Q: The target is a Type II toxin-antitoxin system RelE/ParE family toxin.

Target sequence: MSTDDTAVAIFHSEAEREIGRLDATDSNDALTAIINCLSHPVPESVIEKGYENCKELQQLRQGDLRLYVTLVTDIPDYTVLWVFAVKKHRYRNLQKFDARACGKVRALREISSDEIEGYLQRNEALTLEKLRQTREKL

Starting minibinder: SIDDAFDVLYFLFMLKLFRYLDGDDDDDDDDDDDEGGRMSDEEYELLRALMRQIMLRLKELYKRLFGPDAFSAQ

A: All structures and binding outcomes here are predictions, with no experiments behind them.

Q: What does L12K, in the binder's first helix, do?

A: Computed binding goes down. A hydrophobic side chain becomes positively charged, but neither version can be placed reliably on the target, so no contacts explain the drop. The starting design remains the current lead.

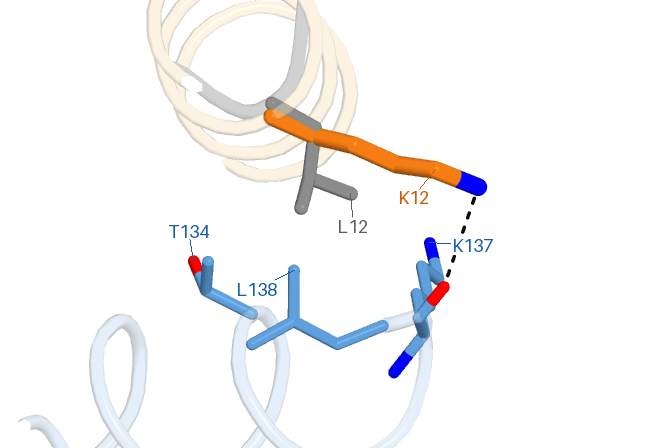
L12K with target T134, K137 and L138, showing the old side chain in gray, the new in orange and target residues in blue. In every panel, a dashed line is a polar contact in that particular model; the text goes by what most predictions agree on, which may be fewer bonds.

Q: And F18A, in the same helix?

A: The modelled interface improves, making this design the current lead. The previously unplaced binder now has a credible position, with A18 against target R17 and G20. Glycine has no side chain, so a small alanine may let the helices approach where phenylalanine would crowd them.

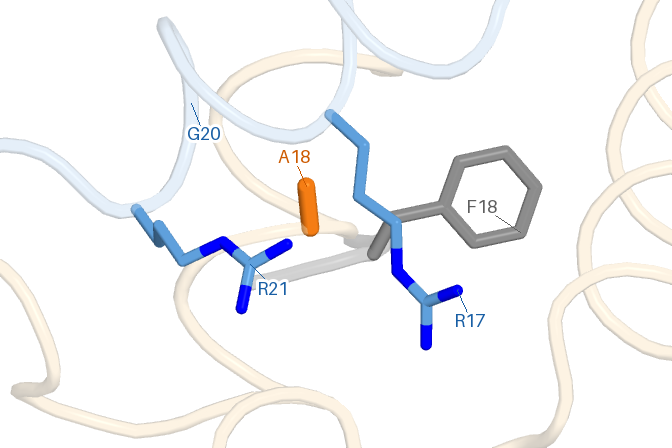
F18A with target R17, G20 and R21.

Q: How does D29E, in the binder's loop, fare?

A: Computed binding holds about level. D29 rests against target H89, whereas the longer glutamate finds no lasting partner, suggesting that this contact matters little. The edit is not kept.

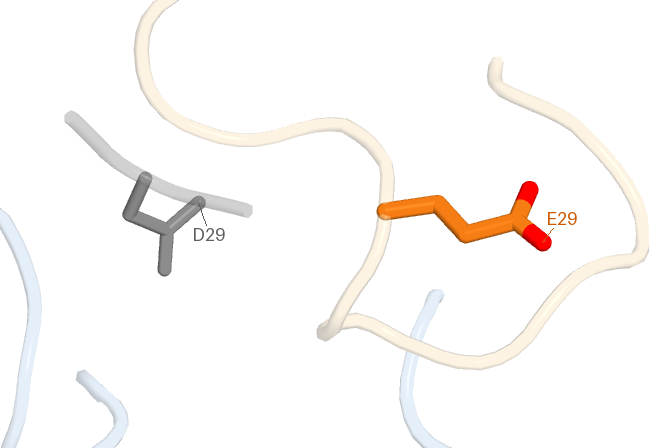
D29E, with the old binder overlaid on the new pose.

Q: What about D41E, in the second helix?

A: The modelled interface is about as good as before, and D41 stays. Aspartate forms a salt bridge with target R17, while glutamate lies near the target's similarly negative E14. That looks unfavorable, so the contacts don't explain the tie.

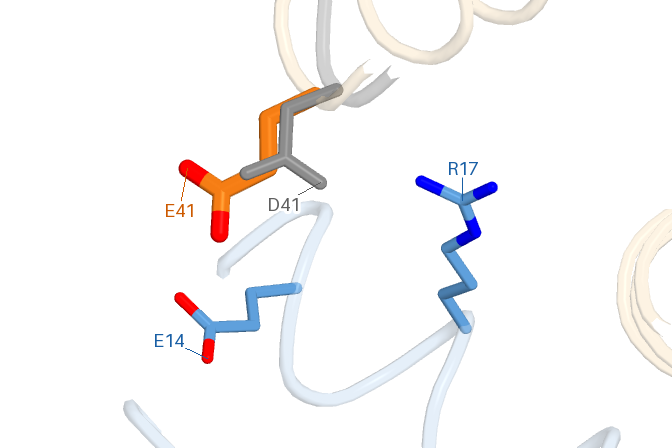
D41E with target E14 and R17.

Q: What happens with M14V, in the first helix?

A: The modelled interface deteriorates. M14 only grazes target E16, yet with valine the binder's placement becomes uncertain. Valine branches near the backbone and suits helices less well, which may be the cause. Methionine stays.

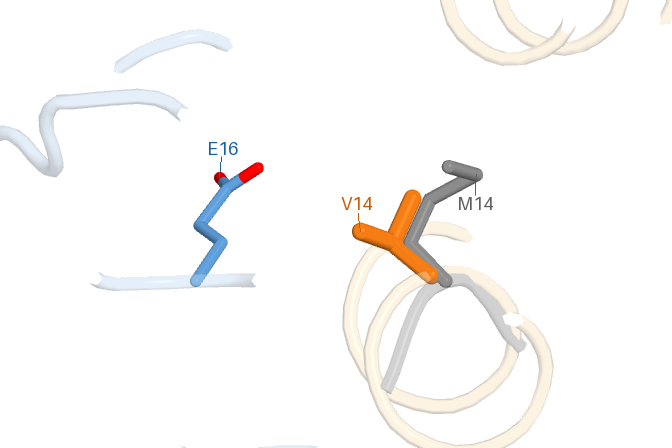
M14V with target E16.

Q: And L12N?

A: Computed binding goes down. In the current lead, L12 lies against target K137 and L138; the asparagine design has no dependable pose. Since lysine also fares worse, the position probably needs a hydrophobic side chain against these neighbors' carbon atoms.

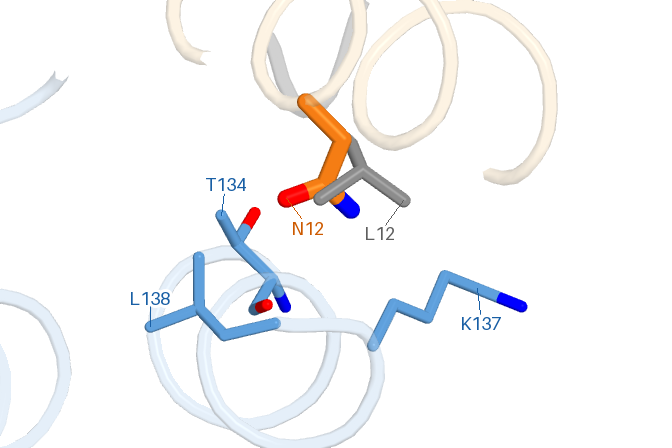
L12N with target T134, K137 and L138.

Q: What does L15F do, one helical turn along?

A: It sends computed binding down. L15 nestles against target E16, I19 and G20, whereas phenylalanine leaves the binder without a clear placement. Both are hydrophobic, so the ring's size or shape is the likely problem.

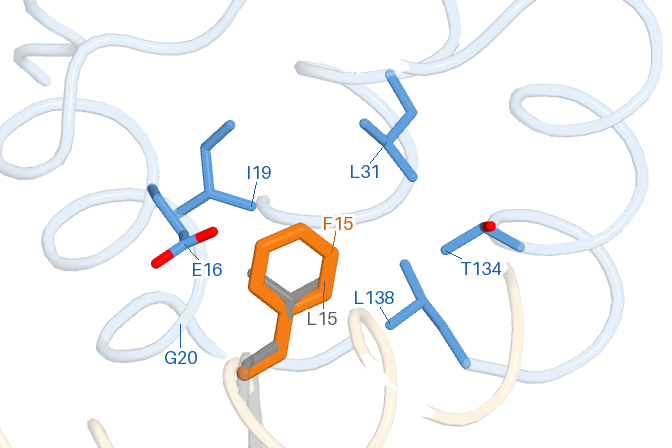
L15F with target E16, I19, G20, L31, T134 and L138.

Q: And L15Y?

A: The modelled interface deteriorates sharply. Again, leucine's packing gives way to an uncertain pose. Tyrosine adds a hydroxyl to the ring, plausibly worsening the crowding and burying a polar group. The current lead keeps L15.

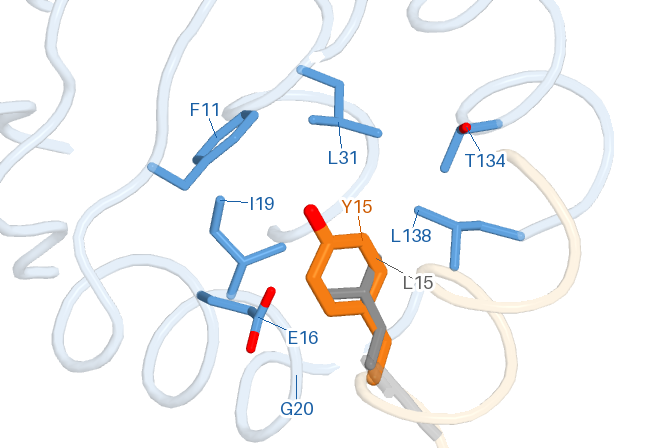
L15Y with target residues including E16, I19, G20 and L31.

Q: Back in the loop, what about D29Q?

A: Computed binding is essentially unchanged. Neutral glutamine, like glutamate, gives up aspartate's contact with target H89 and makes no stable replacement. Neither that contact nor the charge seems necessary, though D29 stays.

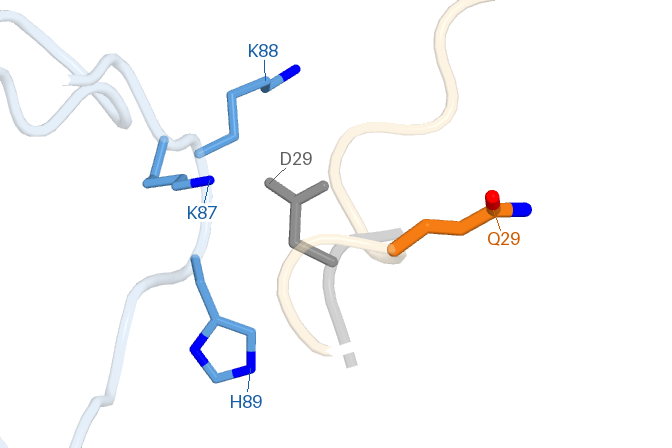
D29Q with target K87, K88 and H89.

Q: How does E45Y, in the second helix, turn out?

A: Computed binding goes up, and the edit joins F18A in the current lead. E45 hydrogen-bonds to target S13, which tyrosine merely brushes. Elsewhere, binder F11 trades target E16 for the hydrophobic L31, and binder D41 nears the like-charged target E14. Binder D7 loses its contact with target N123, and binder R48 its hydrogen bond to the backbone of target F11. Better hydrophobic packing may help, but these mixed changes give no clear explanation.

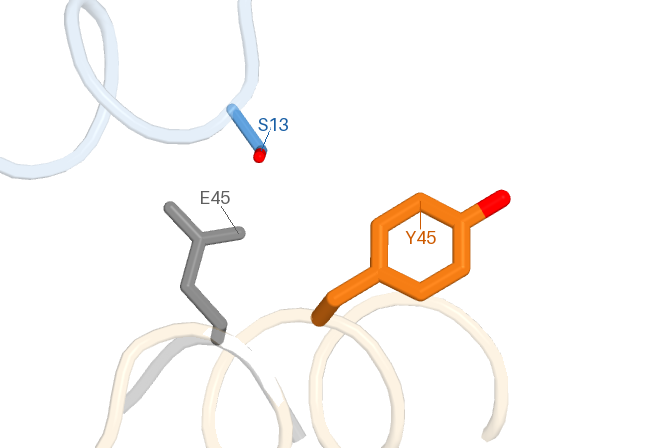
E45Y with target S13.

Q: And next door, Y44L?

A: Computed binding goes down steeply. Y44 lies against target S13 and R17 and hydrogen-bonds to target E16. The leucine design cannot be placed with confidence, perhaps because the smaller side chain cannot span that surface. Y44 stays.

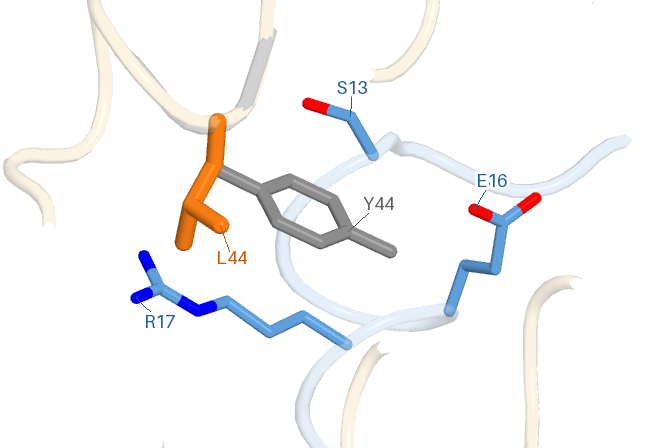
Y44L overlaid on the earlier pose, with target S13, E16 and R17.

Q: What comes of M39D, in the loop?

A: The modelled interface deteriorates, so M39 stays. Its backbone hydrogen-bonds to target R17, while aspartate holds no consistent contact. The binder shifts, bringing its F11, D41 and Y45 against target E16, R17 and S13 respectively. Another negative charge may reshape this acidic loop and pull its backbone away.

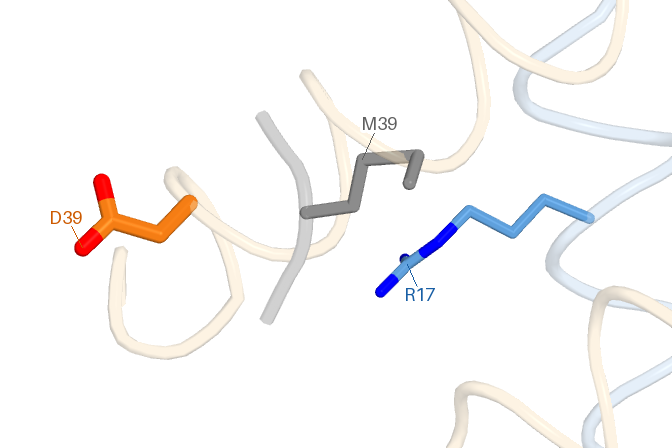
M39D with target R17.

Q: What about D22L, in the first helix?

A: Computed binding goes down by a wide margin. D22 packs against target R17 and R21 and forms salt bridges with both; leucine manages only packing and a backbone hydrogen bond with R17. The binder moves: its Y45 settles on target S13, but its F11, A18 and M39 lose their respective contacts with target L31, G20 and R17. The negative charge appears to anchor the helix, and D22 stays.

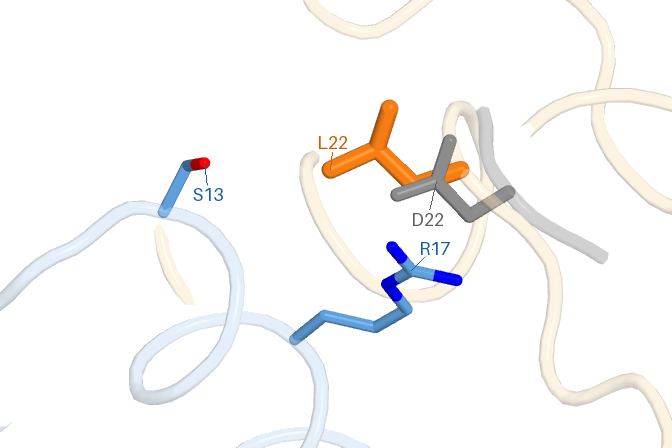
D22L with target S13 and R17, the old binder overlaid on the new pose.

Q: And L61E, in the second helix?

A: There is no real change in computed binding. Neither side chain consistently reaches the target, which probably explains why adding a charge matters so little. The current lead stands.

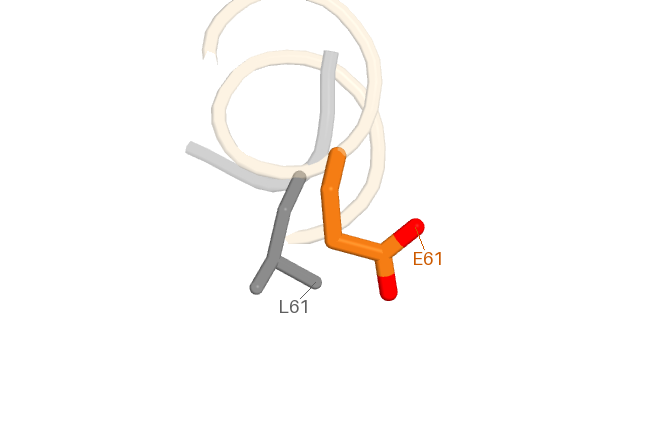
L61E, with no target residue near enough to draw.

Q: What does Y10F, in the first helix, do?

A: The modelled interface improves, and this design becomes the current lead. Neither ring has a steady target partner, but with the hydroxyl gone, neighboring binder F11 regains its packing against target E16. The benefit therefore seems indirect.

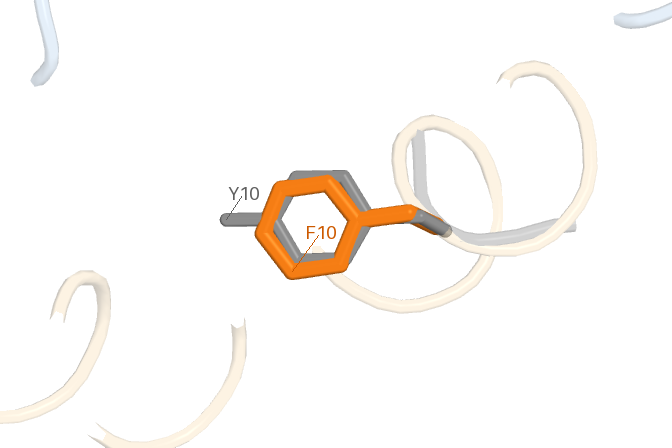
Y10F, with no target residue near enough to draw.

Q: How about Y45Q?

A: Computed binding goes down, so Y45 stays. Glutamine turns tyrosine's light touch on target S13 into a hydrogen bond. Binder D41 also bonds to that serine, and binder D7 and F10 gain contacts with target N123. However, binder F11, M14 and A18 lose their packing on target L31, E16 and G20 respectively. That packing may be worth more than the added hydrogen bonds.

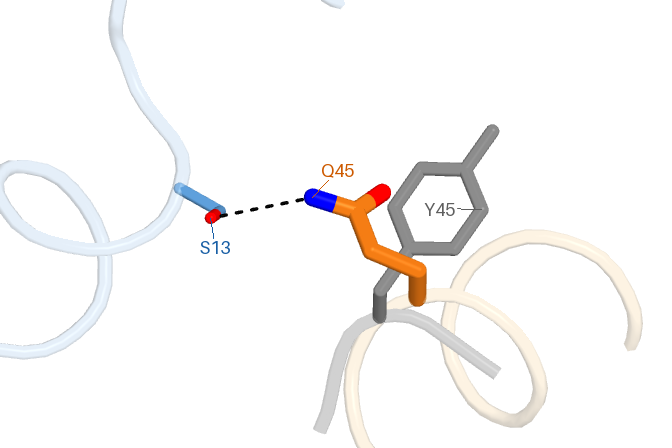
Y45Q with target S13.

Q: And Y44W?

A: The modelled interface holds steady, and the edit is not kept. Tryptophan preserves the packing on target S13 and R17 without tyrosine's hydrogen bond to target E16. Taken with the leucine result, this suggests that a broad aromatic surface matters more than the hydroxyl.

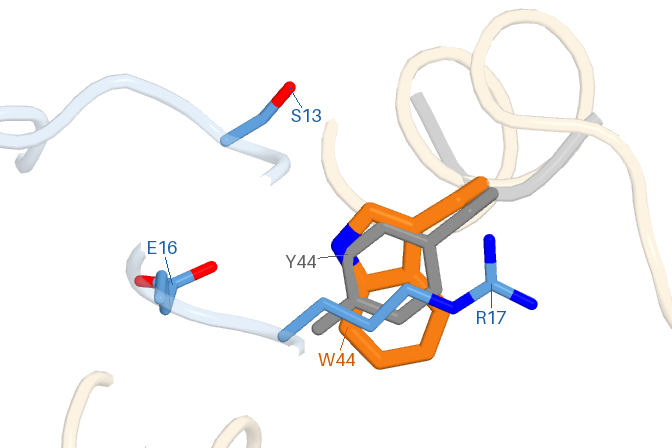
Y44W with target S13, E16 and R17.

Q: Which design is best overall?

A: The one carrying Y10F, F18A and E45Y. Its computed binding is far above the start's, and its interface is confidently predicted.

Final sequence: SIDDAFDVLFFLFMLKLARYLDGDDDDDDDDDDDEGGRMSDEEYYLLRALMRQIMLRLKELYKRLFGPDAFSAQ

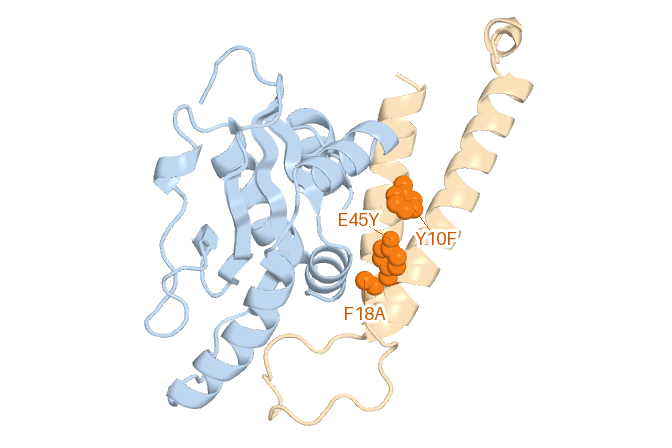
The final complex, with the target pale blue, the binder pale orange and side chains that differ from the start as orange spheres.

Q: What does this target want from a binder?

A: The predictions favor a first helix with a closely fitting hydrophobic face. Binder L12 meets target T134, K137 and L138, binder L15 meets target E16, I19 and G20, and a small residue at binder position 18 sits against target R17 and G20. Binder F11, never edited, reaches target F11, E16, L31, L126 and T134.

They also favor an acidic side chain at binder position 22 for target R17 and R21, and a large aromatic at 44 for target S13 and R17. Salt bridges from binder D4 and D7 to target K130, and from binder R48 to target E16 and E124, appear in the model, though no edit tests them. Phenylalanine at binder position 10 and tyrosine at 45 seem to help indirectly, while 29, 41 and 61 tolerate the edits tried.

On the binder, the predictions argue against polar residues at 12, bulky rings at 15 or 18, valine at 14, aspartate at 39, leucine at 22 or 44, and trading the first helix's packing for extra hydrogen bonds.